# Recognizing a strand face of Pxo1-15

An arginine, set on a strand among valines and a threonine, is the most distinctive residue of this site on Pxo1-15, a protein from Paenibacillus. An 83-residue minibinder meets the surrounding surface with its own strands and loops.

Target sequence: MWKTMKEKAAASPSKNSGDNIISQRSGGSATVREVFSVPKGGGHVKLCLKNHSDHPVKVSLTHIDSNKLYIESLVIAPHDTVTWNSNDQGFSDGLRSGDYILHWRGGDYKVDGETWGVAGSKPETSK

Starting binder: EIYEYIEIFKNDIYFKLYISDNYMSLLFEINNKPYLDIQAFKKGKFYELYINEKFVKIISKKEAIKIFKKAKKEVLKIIKKLQ

Predicted complex (target, then binder):
Amino acid sequence: MWKTMKEKAAASPSKNSGDNIISQRSGGSATVREVFSVPKGGGHVKLCLKNHSDHPVKVSLTHIDSNKLYIESLVIAPHDTVTWNSNDQGFSDGLRSGDYILHWRGGDYKVDGETWGVAGSKPETSK
Amino acid sequence: EIYEYIEIFKNDIYFKLYISDNYMSLLFEINNKPYLDIQAFKKGKFYELYINEKFVKIISKKEAIKIFKKAKKEVLKIIKKLQ
Repeated sequence: MWKTMKEKAAASPSKNSGDNIISQRSGGSATVREVFSVPKGGGHVKLCLKNHSDHPVKVSLTHIDSNKLYIESLVIAPHDTVTWNSNDQGFSDGLRSGDYILHWRGGDYKVDGETWGVAGSKPETSK
Repeated sequence: EIYEYIEIFKNDIYFKLYISDNYMSLLFEINNKPYLDIQAFKKGKFYELYINEKFVKIISKKEAIKIFKKAKKEVLKIIKKLQ
């Protein structure tokens, strides 16, 4: 018997703001790949990445169309939250538009992560 | 856009399939151990195939879809046997 089944439930972000909202809960496996989109002109990105698990997790962020690696390996301690913003990382003109892979790696342990983020047209969005 | 999306999460089994024009991904794990991990990234008219995050070869769109659909069928058969 299936304990949890997720059909298209995590498909589309909300349309209730001028910025693109990223909201994901990631888990169930020691490796989880999540996809989100950065709209054209909306490359000022802030991500709040919470590790709900009792084990460290590594996160990477890749732009699909170019293979550009925006986060190579960000270690998040158990129960910790890390804030990543594109402007602080030297991407003052914003991230490239398109689809991104947010990749959680838990090693031998299940990932239990949560992402809250915004992709917007103004530098203040990434603060 | 997304052509196909499946996510199955059950105690010891994890299966996620994502097929779109620019990116295809299949991840199948049993007891937190990878059993199958394939990705394809669109580069112009062709796709770069990765297995276990290592580049393998360049393939056509038709070949990429064939690989992922065949892998999907095999994974679903295994999952059905485990139930």

In the starting complex, that arginine, target Arg33, forms a salt bridge with binder Asp37 and a hydrogen bond with binder Ser25. All structures and binding effects described here are computed, and none has been measured. Each candidate makes its substitutions in the running best binder and is compared with it.

## The arginine and the first strand

The first candidate combines p.Lys33Asn with p.Asp37Trp and ranks far lower than the start. On the fourth strand, binder Lys33 only grazes target Asp108, whereas Asp37 pairs with target Arg33. The variant has no reliable pose. Trading a carboxylate for a bulky indole is a plausible cause, though the two changes are not separated.

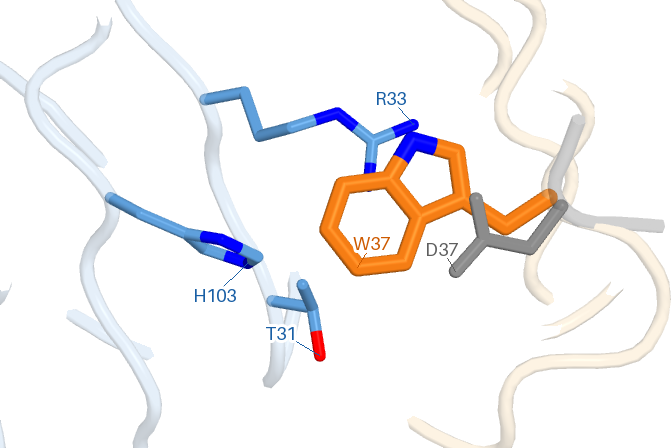
The p.Asp37Trp substitution, laid onto the earlier pose near target Thr31, Arg33 and His103, with the old side chain gray, the new one orange and target residues blue. The close-ups each come from a single predicted structure, whose polar contacts are dashed; the text counts only contacts that most of the models share.

Together, p.Glu7Tyr and p.Glu53Ala are predicted to destabilize the complex severely. Each removes a salt bridge: Glu7 on the first strand pairs with target Lys6, and Glu53 in a loop with target Arg105. No dependable placement emerges, and either substitution could be responsible.

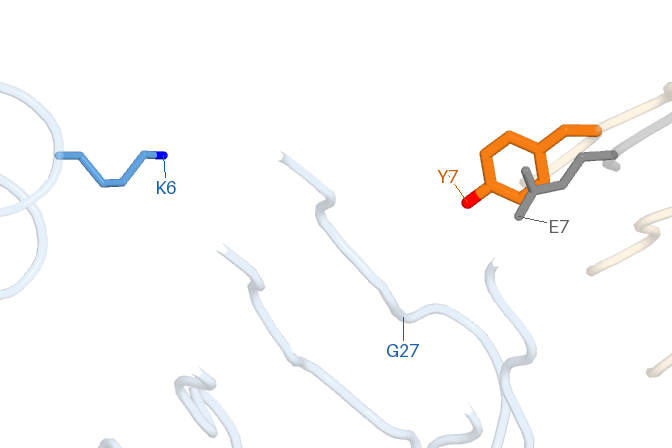
The p.Glu7Tyr substitution beside target Lys6 and Gly27.

With p.Glu7Leu and p.Glu74Tyr, the design outperforms the start in silico. Leu7 gives up the bridge to target Lys6 and rests against target Met5, a suitable nonpolar partner, so that bridge appears dispensable. Binder Lys43 also gains a hydrogen bond to the backbone of target Ile64. Position 74, in the helix, has no lasting target contact before or after, but a contribution cannot be excluded. Both substitutions enter the running best.

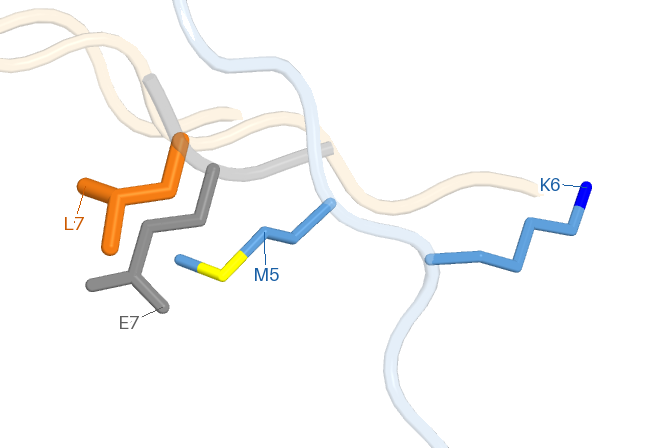
The p.Glu7Leu substitution beside target Met5 and Lys6.

## The loop at position 32 and the interface margins

Pairing p.Asn32Gly with p.Gln39Glu lowers the rank. Asn32 lies against target Ala30 and hydrogen-bonds to target Lys110, and glycine keeps neither contact. On the fourth strand, Glu39 retains its packing against target Arg33 and adds a salt bridge. Binder Asn22 gains contact with target Ile64, while Glu29 loses a hydrogen bond to target Thr31. The added charge pair apparently fails to offset the losses.

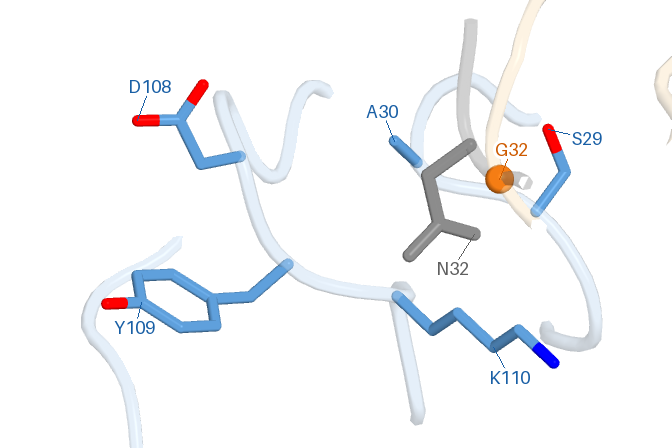
The p.Asn32Gly substitution near target Ala30, Asp108 and Lys110.

The combination of p.Asn32Ser and p.Lys43Thr underperforms badly in silico. Ser32 only skims the target. On the fourth strand, the long Lys43 donates hydrogen bonds to target Asn67 and the backbone of target Ile64 and Asp65, whereas threonine makes no stable contact. Binder Asn22 picks up target Ile64 but loses its bond to target Asp99. Shortening side chains at two separate anchors probably explains the drop.

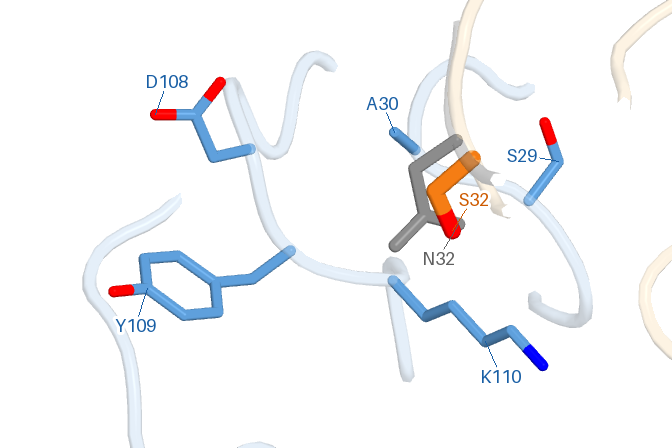
The p.Asn32Ser substitution near target Ala30, Asp108 and Lys110.

On its own, p.Tyr14Glu is predicted to destabilize the complex greatly. The tyrosine, on the second strand, covers target Gly28 and Ser29, and with glutamate the binder's position becomes uncertain. Glycine leaves the backbone exposed, which likely suits a flat ring better than a carboxylate that is costly to strip of water.

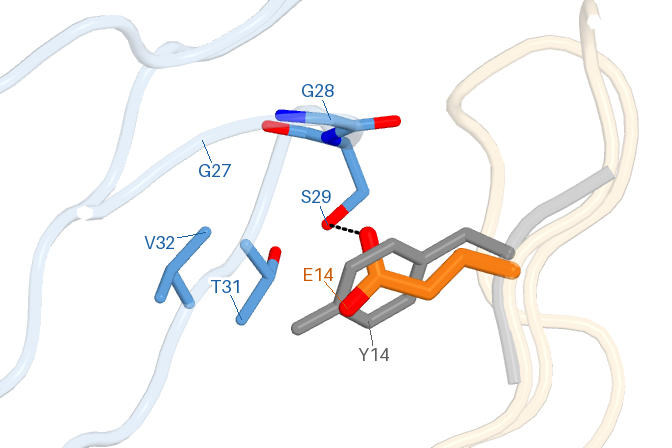
The p.Tyr14Glu substitution beside target Gly28 and Ser29.

A candidate carrying p.Lys10Ile and p.Gln83Phe ranks about level with the running best. Isoleucine on the first strand leans on target Trp2, as lysine does, and the terminal Phe83 turns a glancing contact with that ring into packing. The extra nonpolar surface brings no evident gain, and neither change is kept.

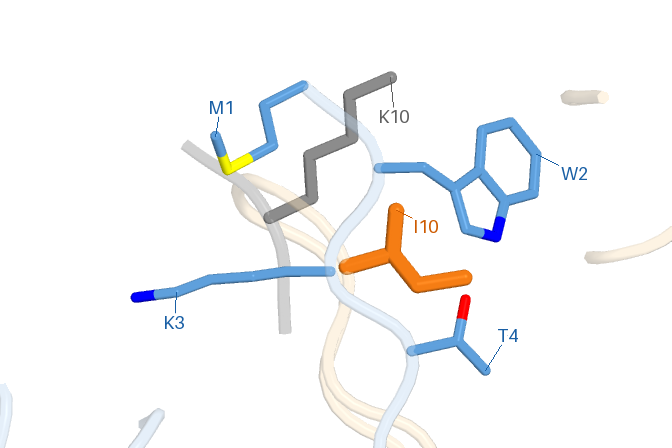
The p.Lys10Ile substitution beside target Trp2.

The single substitution p.Tyr5His ranks lower. Tyr5, on the first strand, packs against target Glu7, while histidine holds no persistent contact. The smaller ring may simply lack the reach.

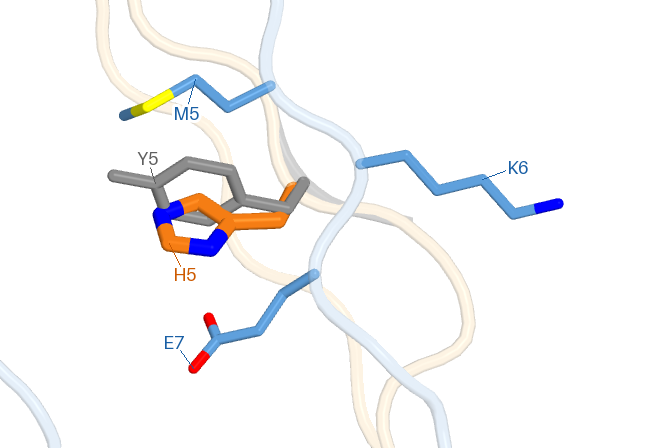
The p.Tyr5His substitution near target Met5, Lys6 and Glu7.

Next, p.Asn32Ala underperforms in silico. Alanine touches target Lys110 but cannot hydrogen-bond to it, and the packing on target Ala30 disappears. This isolated change suggests that the loop benefits from the amide's size and polarity.

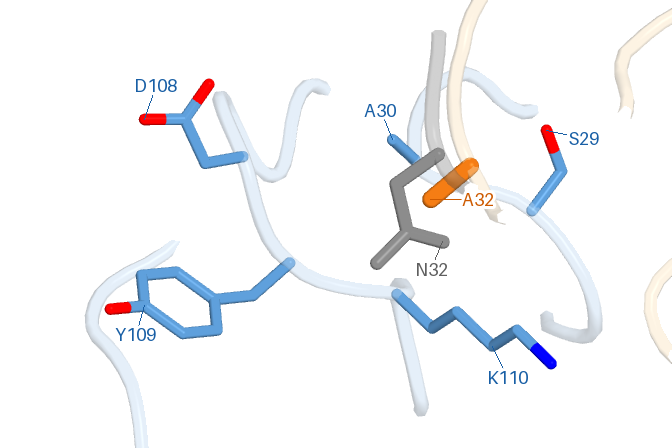
The p.Asn32Ala substitution near target Ala30 and Lys110.

Introducing p.Asp37Ala with p.Gln83Met sends the rank far down. Alanine cannot pair with target Arg33, and the model no longer settles on a pose. Since Gln83 only brushes target Trp2, the missing carboxylate is the likelier cause.

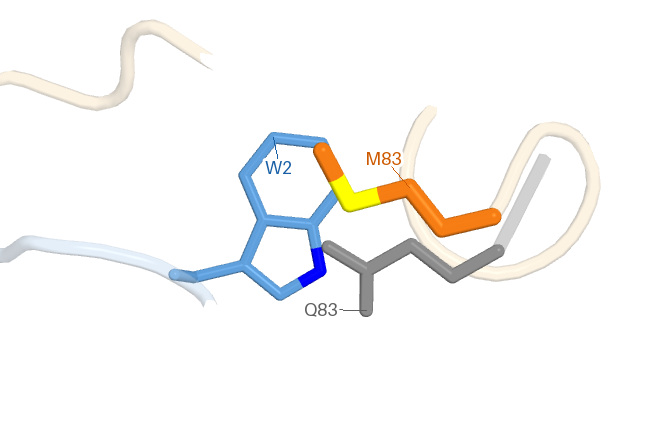
The p.Gln83Met substitution, laid onto the earlier pose beside target Trp2.

The loop substitutions p.Asp12Glu and p.Asn32Arg are predicted to destabilize the complex. Arg32 packs against target Ala30, Tyr109 and Lys110 and bonds to the backbone of target Asp108, yet lacks asparagine's hydrogen bond to Lys110. Glu12 loses a faint contact with that lysine, and binder Phe9 leaves target Gly28. Broader contact may not make up for a lost polar match and a positive charge near lysine.

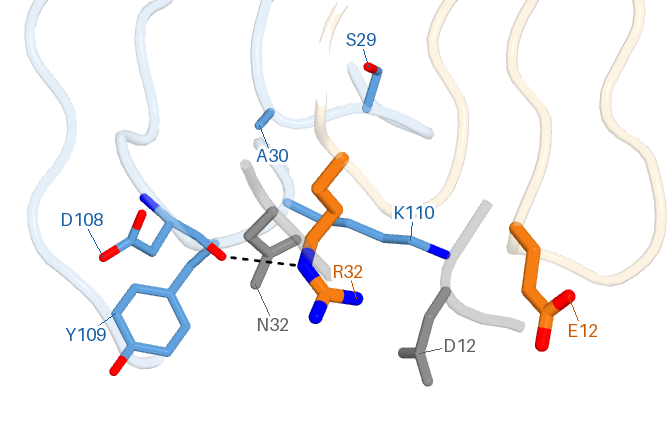
The p.Asn32Arg and p.Asp12Glu substitutions near target Ala30, Asp108, Tyr109 and Lys110.

## The middle strands

By itself, p.Ser25Gln ranks far lower. Ser25, on the third strand, hydrogen-bonds to target Arg33; glutamine bonds to that residue's backbone instead, and the binder shifts. Binder Glu29 loses its bond to target Thr31, and Asn32 its contacts with target Ala30 and Lys110. The longer side chain seems too large for this spot, with effects that spread across the interface.

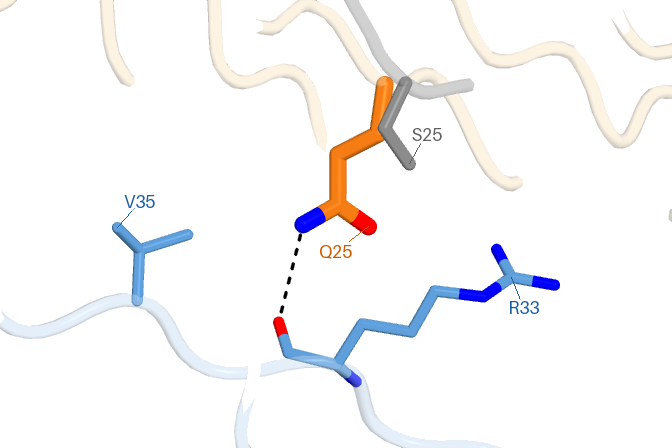
The p.Ser25Gln substitution beside target Arg33 and Val35.

A large in silico shortfall follows p.Glu29Ser with p.Asp37Ile. Glu29, on the third strand, hydrogen-bonds to target Ser29 and Thr31, while Asp37 pairs with target Arg33. Without these carboxylates, no trustworthy pose is found. Every candidate lacking Asp37 behaves this way, although each carries a second change.

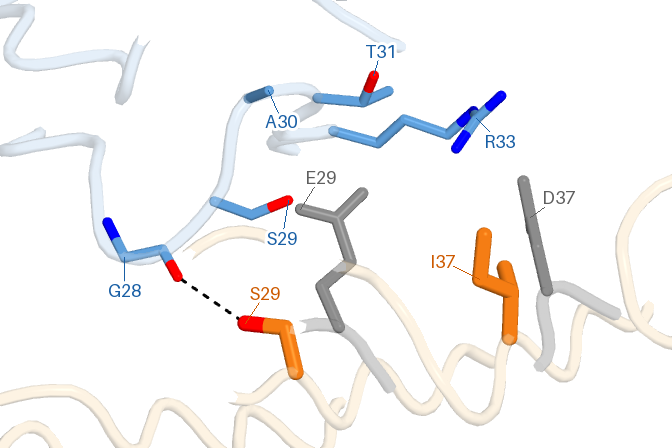
The p.Glu29Ser and p.Asp37Ile substitutions near target Ser29, Thr31 and Arg33.

Alone, p.Lys16Ser is predicted to destabilize the complex sharply. Lys16, on the second strand, bonds to the backbone of target Arg33 and forms a salt bridge with target Glu34. With serine the docking is unresolved, presumably because it offers neither the length nor the charge.

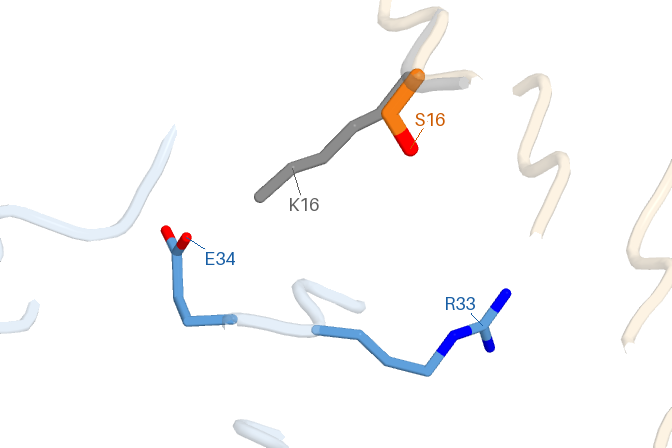
The p.Lys16Ser substitution, laid onto the earlier pose beside target Arg33 and Glu34.

## Nonpolar side chains and the outer loops

The substitution p.Ile8Leu outperforms the running best in silico and is carried forward. On the first strand, isoleucine grazes target Lys3 and Thr4, and leucine grazes target Trp2 and Lys3. Binder Glu29 even loses a hydrogen bond to target Thr31. The contacts do not account for the gain.

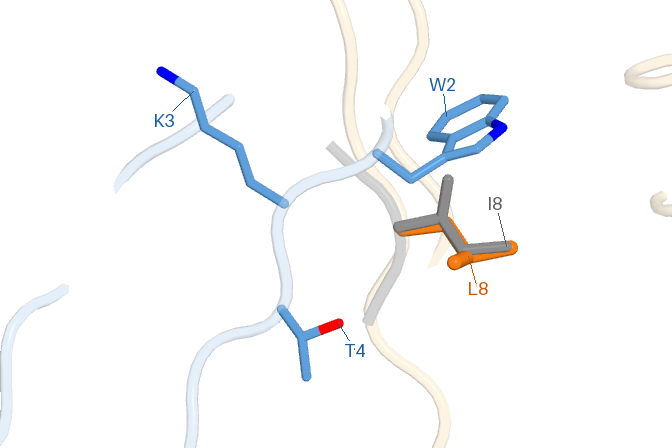
The p.Ile8Leu substitution near target Trp2, Lys3 and Thr4.

With p.Leu26Val, the design ranks lower. Both side chains at this third-strand position make only marginal contact with target Arg33, and binder Glu29 regains its bond to target Thr31. The interface offers no explanation; altered packing within the binder is one possibility.

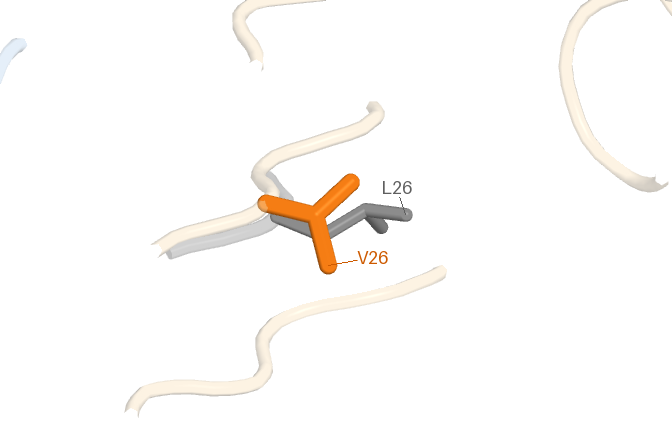
The p.Leu26Val substitution, with no target residue close enough to be drawn.

The charge reversals p.Lys10Glu and p.Glu53Arg together underperform in silico. Glu10 still rests on target Trp2, but Arg53 forfeits the bridge to target Arg105 and brings a like charge close to target Arg33. Binder Tyr5 gains packing on target Met5, while Glu29 loses its bond to the backbone of target Thr31. Poorer charge matching at position 53 is the likeliest explanation.

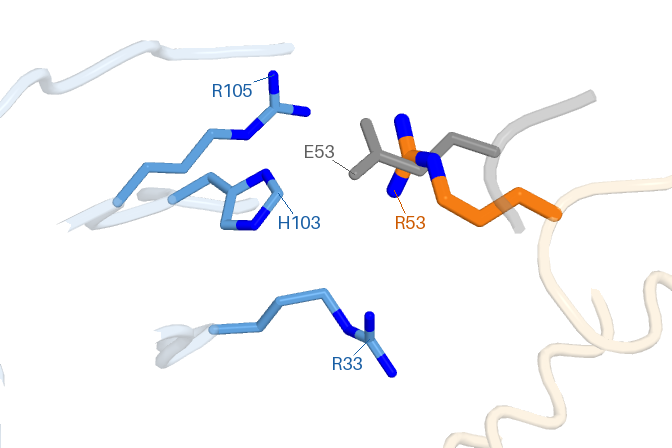
The p.Glu53Arg substitution near target Arg33, His103 and Arg105.

Joining p.Phe9Asp to p.Asn22Lys yields a much lower rank. Phe9, on the first strand, packs against target Lys3, Met5 and Gly28, whereas aspartate scarcely reaches target Gly27 and Gly28. In its loop, Asn22 hydrogen-bonds to target Asp65 and Asp99; lysine forms a salt bridge with Asp65 alone. Binder Asn32 also loses a bond to the backbone of target Asp108. The new ion pair seems a poor trade for the lost ring and hydrogen bonds.

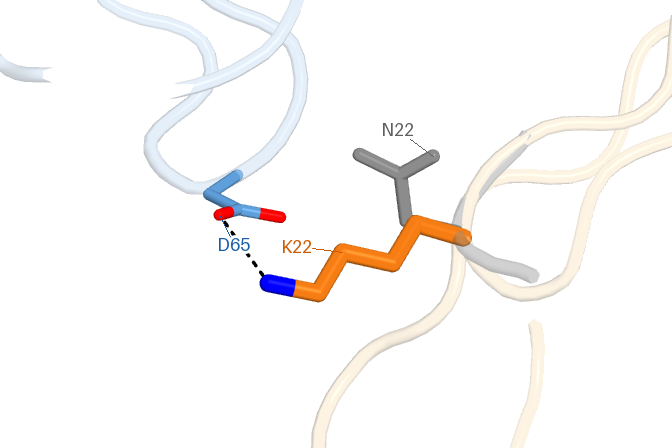
The p.Asn22Lys substitution beside target Asp65, with the old binder laid onto the new pose.

The conservative pair p.Tyr18Phe and p.Glu53Asp is predicted to destabilize the complex markedly. Phe18, on the second strand, preserves the packing on target Val35, but the shorter Asp53 only brushes target His103 and Arg105, without a salt bridge. Binder Tyr5 gains target Met5, while Phe9 loses target Gly28 and Glu29 its bond to the backbone of target Thr31. Reach appears to matter as well as charge, though the missing tyrosine hydroxyl may contribute.

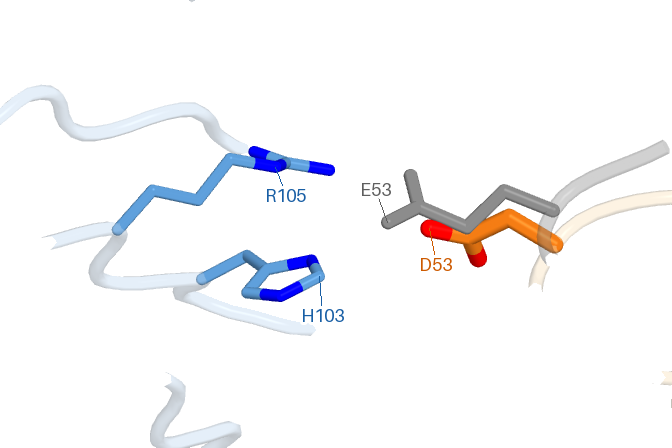
The p.Glu53Asp substitution beside target His103 and Arg105.

## The whole interface

The best design carries p.Glu7Leu, p.Ile8Leu and p.Glu74Tyr. It ranks far higher than the start, and its interface is predicted with confidence.

Final binder: EIYEYILLFKNDIYFKLYISDNYMSLLFEINNKPYLDIQAFKKGKFYELYINEKFVKIISKKEAIKIFKKAKKYVLKIIKKLQ

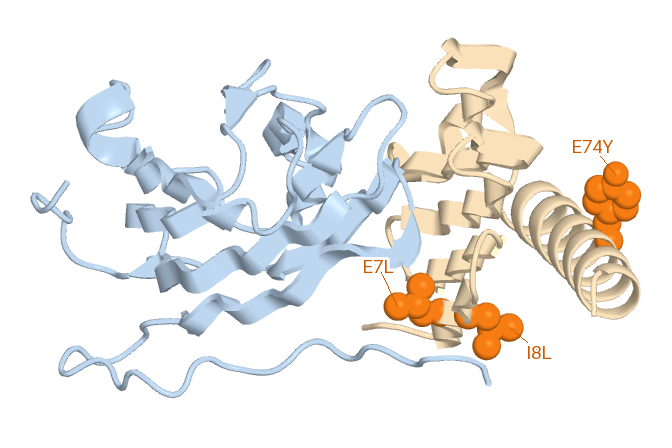
The final complex, with the target pale blue, the binder pale orange and side chains that differ from the start as orange spheres.

The predictions favor a binder that surrounds target Arg33 with a carboxylate at position 37 and a small hydroxyl at 25, while Lys16 engages its backbone and target Glu34. Farther out, they favor glutamate at 53 for target Arg105, glutamate at 29 for target Ser29 and Thr31, asparagines at 22 and 32, and lysine at 43 for the backbone of target Ile64 and Asp65. Of these, only positions 16, 25 and 32 are varied in isolation.

Aromatic rings at binder positions 5, 9 and 14 and leucines at 7, 8 and 26 are also preferred, the last two for reasons the contacts leave open. Binder Tyr23 and Phe41, never varied, cover target Ile64 and Ile101. The models argue against bulk at 25, a carboxylate at 9 or 14, positive charge near the target's arginines, and shortening a polar side chain that already reaches its partner.